The target is a phage tail assembly protein from Thermodesulfobacteriota, possibly a single domain of it.

Target sequence: MRTVDIELKYPVTVDGHEYKKLSMRAPKVRDQIVAQKASGKEEMELTLFANLCEITPDVLEELELADYSQLHSAYHDFLS

Starting nanobody, numbered sequentially along the chain: QVQLQESGGGLVQAGSSLRLACAATGSISLIIKMGWYRQAPGKQRGMVAIITHKGSTKYADSVKGRFTISRDNAKNTVYLQMNSLKPEDTATYYCHAVEFDPFGPGGEGDHYWGQGTQVTVSS

In silico complex, binder last:
């Protein structure tokens, strides 16, 4: 299983758990299908990344944009 | 909503240099590709140079060796260094940007265009 680690520049704490690193697995067609069941483009993207990183969307919502941008870059790298 | 602001155009003599800049603001997504296109009167808009967020570049044959595209990812800004300008380089130069979309083909989402900056090269 292909994965990539993403070191957060700005660690976050959600429900008492601190996140310093996320690990994203390579996306499959099923991941996109499942995420597209969410209502709205923003919720679809959050669901997709939350599933790929095996976290809740709340963790992603607390990220600084600089760190969220790292998830975009990691996802895009899997597409090539 | 992404907004593109071009600068650096002007009127110059053949053989001169100009440096164009284009800053992207208002994006919450990665801008995966930026570039420059140009359109002369009576002609279609054509690609001049493209650069990806990872630094890969592509140039139109007519500008290879004379123009260099570069990018500052921290500022979401793209530059076009135009050396050895010729009268046939006279055109309106448009900045172009492509947002990331994980559901789009090749990860590509919306396309954005600047309003353009005029470059005029006289003999």
């Amino acid at each position: 299983m292909r994965t990539v680690d993403i070191e957060l520049k700005y660690p976050v704490t959600v429900d008492g758990h601190e996140y310093k690193k996320l690990s994203m697995r390579a996306p499959k067609v099923r991941d996109q299908i499942v995420a597209q069941k969410a209502s709205g483009k923003e919720e679809m993207e959050l669901t997709l990344f939350a599933n790929l990183c095996e976290i809740t969307p709340d963790v992603l919502e607390e990220l600084e944009l600089a760190d969220y941008s790292q998830l975009h870059s990691a996802y895009h790298d899997f597409l090539s | 909503q992404v907004q593109l602001q071009e600068s650096g155009g002007g009127l110059v003599q053949a053989g001169s240099s100009l440096r164009l800049a284009c800053a992207a603001t208002g994006s919450i997504s990665l801008i995966i590709k930026m570039g420059w296109y140009r359109q002369a009167p009576g002609k279609q808009r054509g690609m001049v140079a493209i650069i990806t967020h990872k630094g890969s570049t592509k140039y139109a044959d007519s500008v290879k060796g004379r123009f260099t595209i570069s990018r500052d990812n921290a500022k979401n800004t793209v530059y076009l260094q135009m050396n050895s300008l010729k009268p046939e380089d006279t055109a309106t130069y448009y900045c172009h940007a492509v947002e990331f979309d994980p559901f789009g083909p090749g990860g590509e989402g919306d396309h954005y265009w600047g309003q353009g900056t005029q470059v005029t090269v006289s003999s």

All structures and binding outcomes here are computed predictions, not laboratory measurements.

## Trial 1: F103E

In the starting design, the first reference, F103E replaces a CDR3 phenylalanine that rests against target Gln32, Ala35, Gln36, Met44, Glu45 and Leu48. The prediction is that it greatly weakens binding. No reliable bound arrangement emerges, probably because a carboxylate is costly to bury among nonpolar groups and beside Glu45.

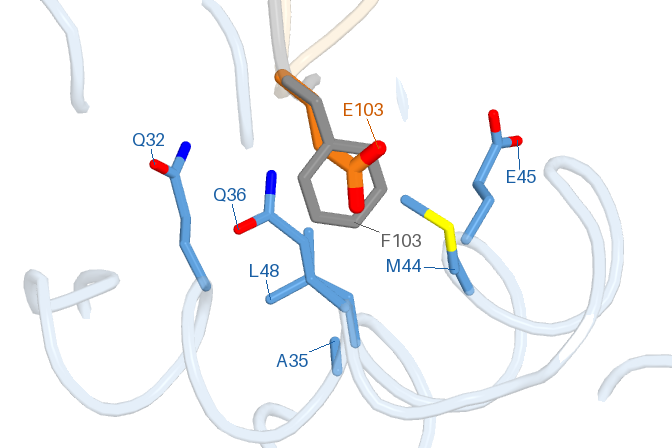
F103E overlaid on the reference pose, with the old side chain gray, the new one orange and target residues, including Met44, Glu45 and Leu48, blue. Dashes in these pictures mark polar contacts in a single prediction; some don't hold up in repeat predictions, and the text doesn't count them.

## Trial 2: F100R

F100R removes another CDR3 ring, which lies against target Phe49, His72, Tyr75 and His76. The variant should bind far less tightly than the reference. Its placement on the target is uncertain; a flexible, charged arginine is presumably a poor substitute in this aromatic cluster.

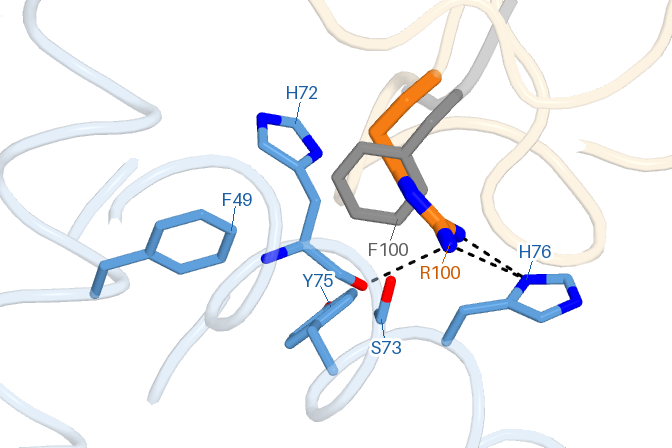
F100R with target Phe49, His72, Tyr75 and His76.

## Trial 3: S29H

S29H enlarges a CDR1 serine that only grazes target His72. With this edit, the complex is predicted to form more readily, and the variant becomes the reference. His29 packs against His72 and hydrogen-bonds to target Glu45, suggesting that the imidazole supplies both reach and a polar partner.

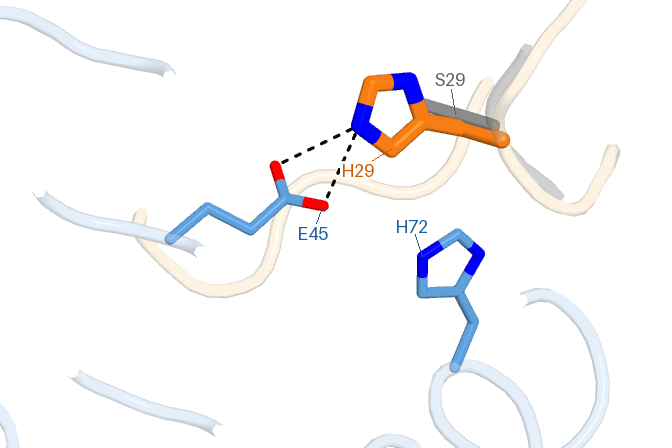
S29H with target Glu45 and His72.

## Trial 4: F103Y

F103Y adds a hydroxyl to the binder ring seated among target Gln32, Ala35, Gln36, Met44, Glu45 and Leu48. It is expected to weaken binding, so Phe103 stays. Tyrosine hydrogen-bonds to the Met44 backbone but loses contact with Ala35 and Glu45. The new bond apparently does not repay the poorer fit.

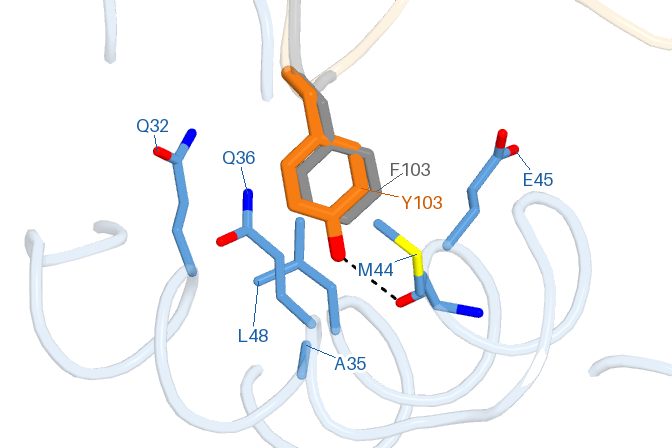
F103Y with target Ala35, Met44, Glu45 and their neighbors.

## Trial 5: K54E

K54E reverses the charge of a CDR2 lysine that forms a salt bridge with target Asp77. The prediction is much weaker binding, and the edit is dropped. Glu54 sits close to Asp77, so repulsion probably takes the place of attraction.

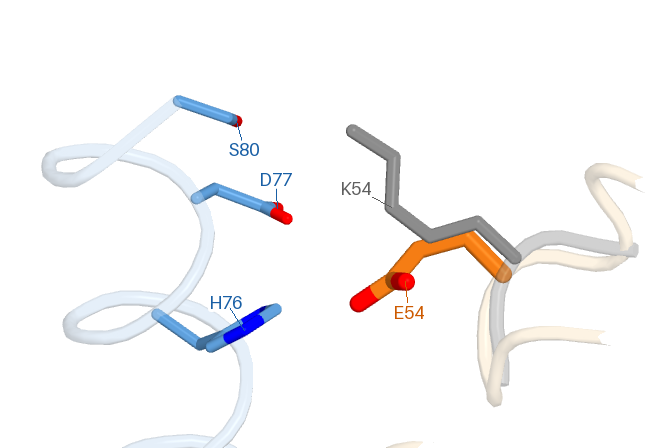
K54E with target His76, Asp77 and Ser80.

## Trial 6: G104A

G104A adds a methyl group to a CDR3 glycine with no persistent target contact. This variant should bind far less tightly than the reference. Alanine makes no lasting contact either, so contacts do not explain the loss. The loop may need a backbone conformation that glycine adopts more easily.

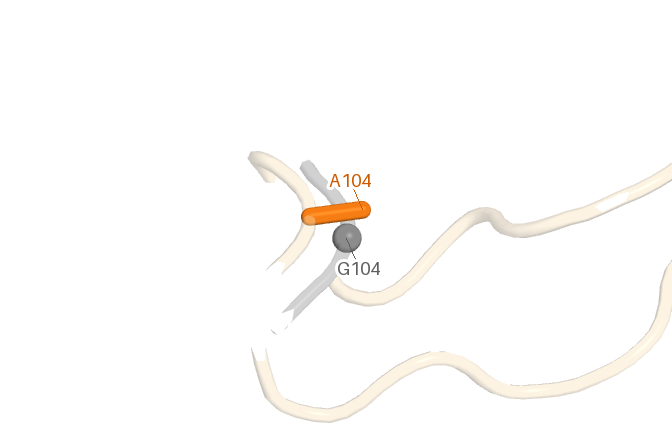
G104A, with no target residue near enough to be drawn.

## Trial 7: F103P

F103P puts proline in place of the binder phenylalanine that covers the target patch around Ala35, Met44 and Leu48. The complex is then predicted to form much less readily, with no dependable binding geometry. Proline likely leaves the patch unfilled, and it also constrains the backbone directly after binder Pro102.

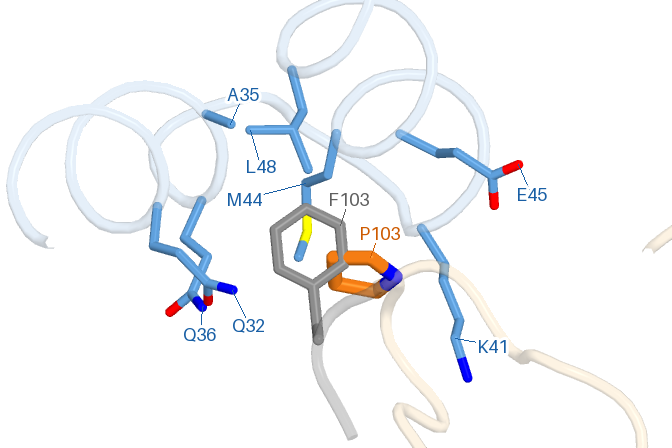
F103P overlaid on the reference pose, with target Ala35, Met44, Leu48 and nearby residues.

## Trial 8: H29I

H29I exchanges the binder histidine that contacts target Glu45 and His72 for a branched hydrocarbon. It is expected to weaken binding severely, and His29 remains. The variant cannot be placed with confidence. Isoleucine has no side-chain group to bond with Glu45, which suggests that bulk alone is insufficient here.

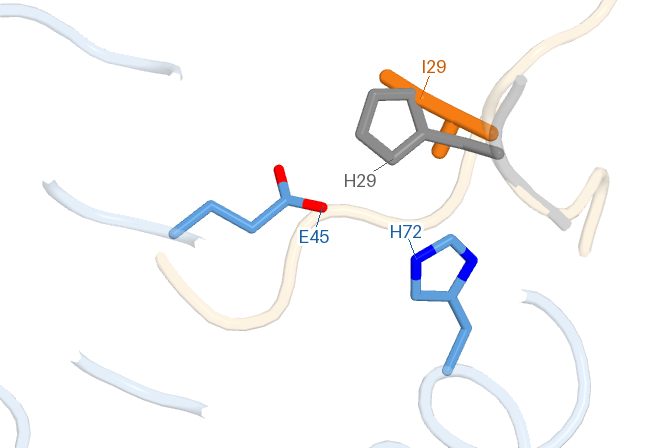
H29I overlaid on the reference pose, with target Glu45 and His72.

## Trial 9: D101Q

D101Q neutralizes a CDR3 aspartate that forms a salt bridge with target Lys41. The prediction is a large loss of binding. Gln101 finds no stable partner on the target, so the negative charge probably matters, beyond simply having a polar side chain.

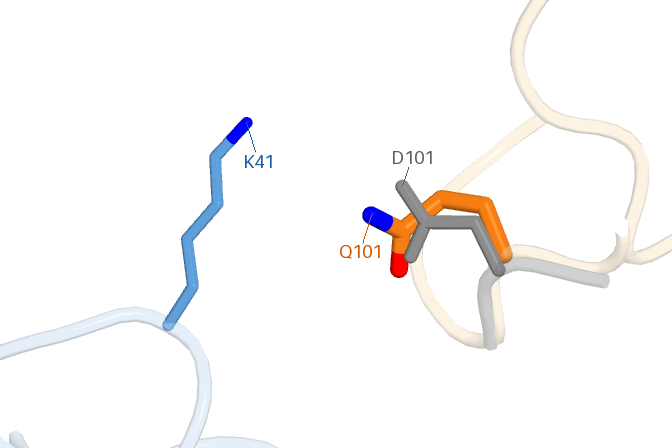
D101Q with target Lys41.

## Trial 10: I32L

I32L swaps a CDR1 isoleucine, which leans on target His76, for its isomer. The variant should bind more tightly than the reference, and it takes over that role. Leu32 also touches His76, so the contacts leave the gain unexplained. Moving the branch away from the backbone may allow a more comfortable fit.

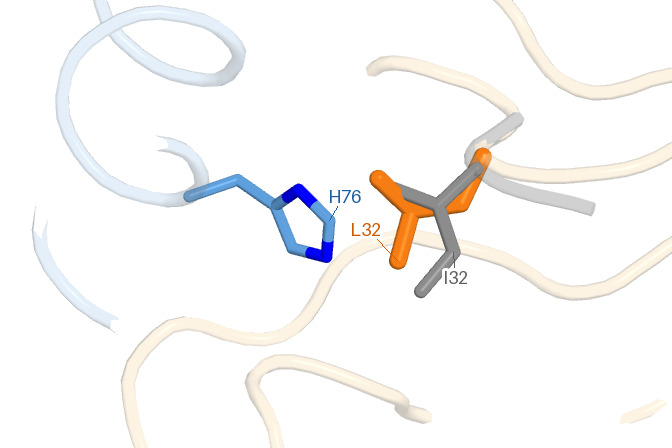
I32L with target His76.

## Trial 11: H29S

H29S restores the binder's original serine, removing a histidine that packs against target Glu45 and His72 and hydrogen-bonds to the former. With this reversal, the complex is predicted to form far less readily, so His29 is kept. Serine again only brushes His72 and seems too short to reach Glu45.

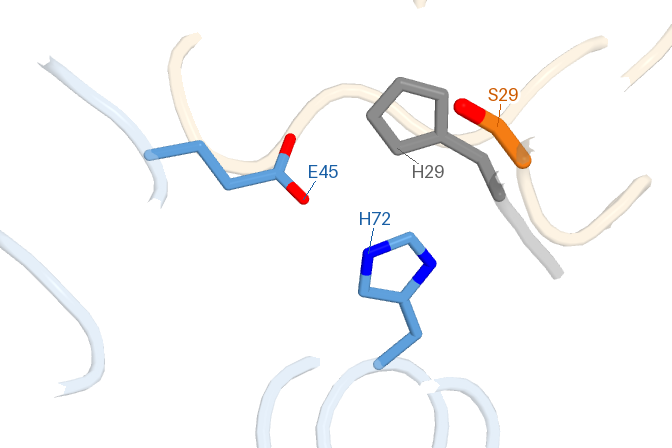
H29S with target Glu45 and His72.

## Trial 12: P102W

P102W replaces a CDR3 proline that nestles against target Glu45, Leu48, Phe49 and Tyr75 while its backbone hydrogen-bonds to Gln32 and Tyr75. The edit is expected to weaken binding greatly. No convincing bound structure results. The indole may be too large, and the loop also loses proline's rigidity.

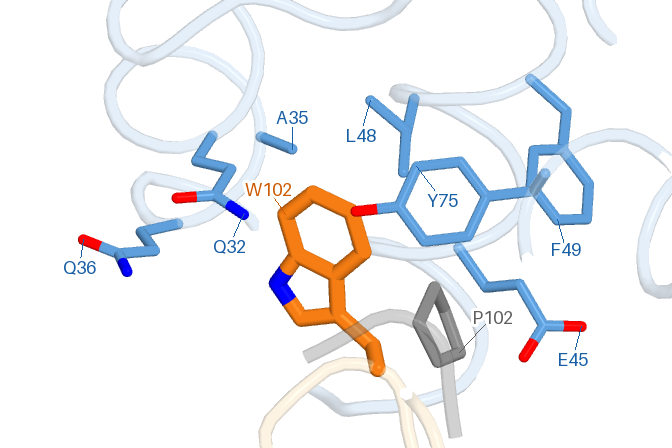
P102W with target Gln32, Leu48, Phe49, Tyr75 and their neighbors.

## Trial 13: G107S

G107S gives a side chain to a CDR3 glycine that makes only glancing contact with target His76 and Leu79. The prediction is stronger binding, and this variant becomes the reference. Ser107 packs against target Tyr75 and hydrogen-bonds to His76. A small polar group appears to turn mere proximity into a useful interaction.

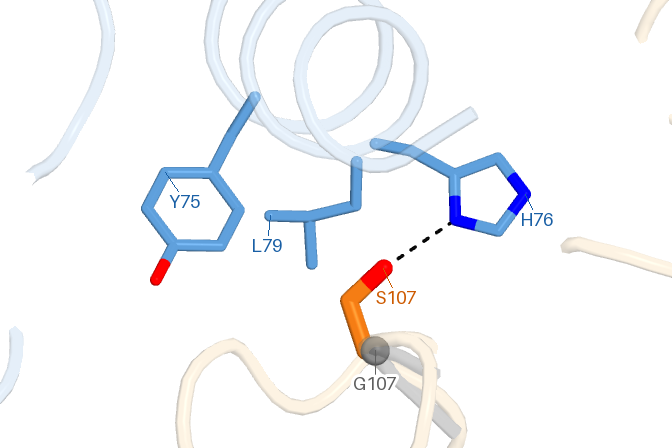
G107S with target Tyr75, His76 and Leu79.

## Trial 14: F103V

F103V shrinks the binder side chain that spans the target surface from Gln32 and Gln36 to Met44 and Leu48. The variant should bind far less tightly than the reference. It lacks a well-defined position on the target. Valine is nonpolar but probably too short to cover what the phenyl ring covers.

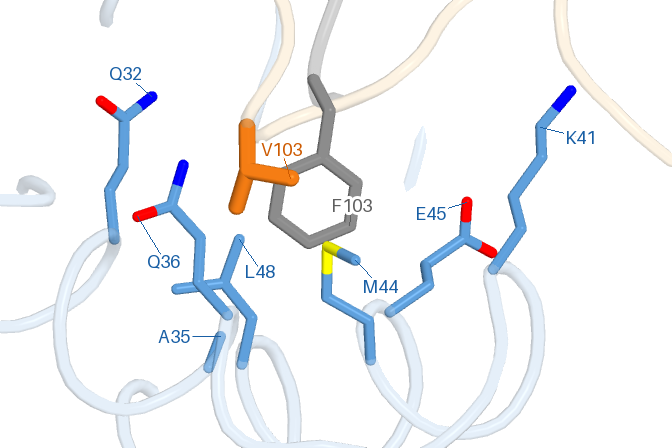
F103V with target Gln32, Gln36, Met44, Leu48 and nearby residues.

## Trial 15: P102L

P102L substitutes leucine for the binder proline that contacts target Glu45, Leu48, Phe49 and Tyr75 and forms backbone hydrogen bonds with Gln32 and Tyr75. The complex is then predicted to form much less readily. Leucine keeps the packing partners but loses those hydrogen bonds. Binder Ile28, His29 and Phe103 also lose packing against target Leu65, Glu45 and Gln32, respectively. Proline's compact, rigid ring likely sets the loop geometry in a way neither leucine nor tryptophan can.

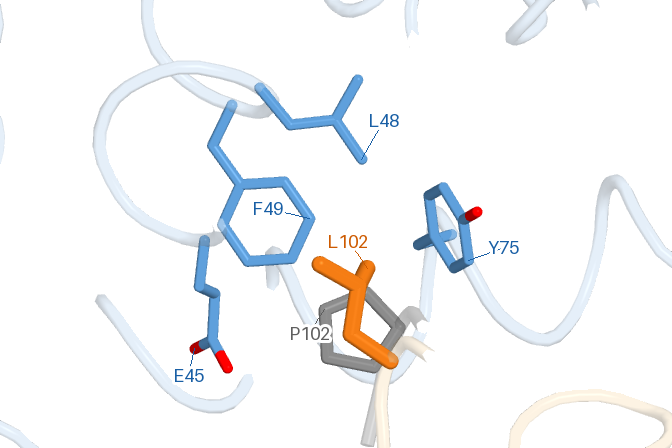
P102L with target Glu45, Leu48, Phe49 and Tyr75.

## Trial 16: L30F

L30F enlarges a CDR1 leucine that lies along target Ser69, His72 and Ser73 and hydrogen-bonds to His72 through its backbone. It is expected to weaken binding sharply. Phe30 retains only the packing against His72, while binder Ile28, His29 and Pro102 lose contact with target Leu65, His72 and Phe49, respectively. The ring may fit poorly enough to shift the binder.

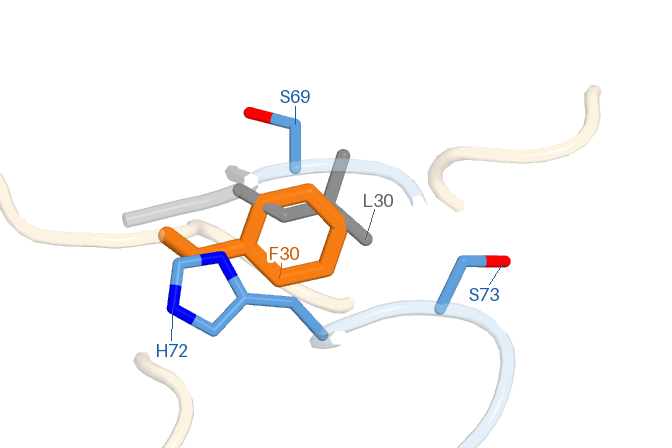
L30F with target Ser69, His72 and Ser73.

## Trial 17: L30N

L30N puts a polar residue of similar size in place of the binder leucine resting on target Ser69, His72 and Ser73. The prediction is much weaker binding, and Leu30 stays. Asn30 hardly contacts His72. Binder Lys54 gains packing against target Ser73, but binder Ile28 parts from target Leu65, and binder His29 from target Glu45. Taken with L30F, this suggests that both leucine's shape and its nonpolar surface help seat CDR1.

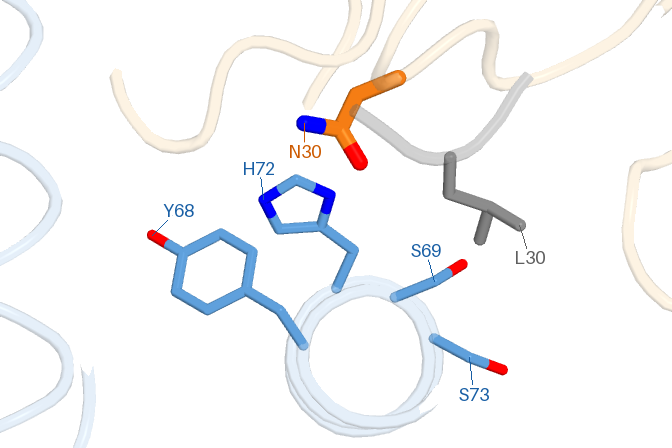
L30N with target Tyr68, Ser69, His72 and Ser73.

## What the target favors

The best design carries S29H/I32L/G107S. It is predicted to bind far better than the starting nanobody, with a confidently modelled interface.

Final sequence: QVQLQESGGGLVQAGSSLRLACAATGSIHLILKMGWYRQAPGKQRGMVAIITHKGSTKYADSVKGRFTISRDNAKNTVYLQMNSLKPEDTATYYCHAVEFDPFGPGSEGDHYWGQGTQVTVSS

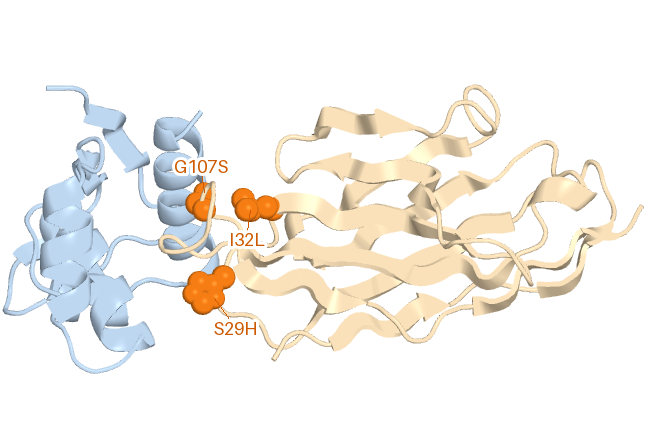
The final complex, with the target pale blue, the binder pale orange and the side chains that differ from the start as orange spheres.

The predictions favor a closely fitted CDR3 core on this helical surface. Binder position 100 suits phenylalanine against target Phe49, His72 and Tyr75. Position 103 suits phenylalanine over target Ala35, Met44 and Leu48, where even tyrosine fares worse. Pro102 and Gly104 appear to maintain the loop's shape. In CDR1, leucine is preferred at position 30, along target Ser69, His72 and Ser73, and at position 32, against target His76.

Around this core, the predictions favor matched polar partners: binder Lys54 for target Asp77, binder Asp101 for target Lys41, binder His29 for target Glu45, and binder Ser107 for target His76. They argue against charged replacements for either phenylalanine, smaller side chains at 103, bulkier ones at 30, 102 or 104, a polar one at 30, and any edit that gives up the salt bridges or the hydrogen bond to Glu45.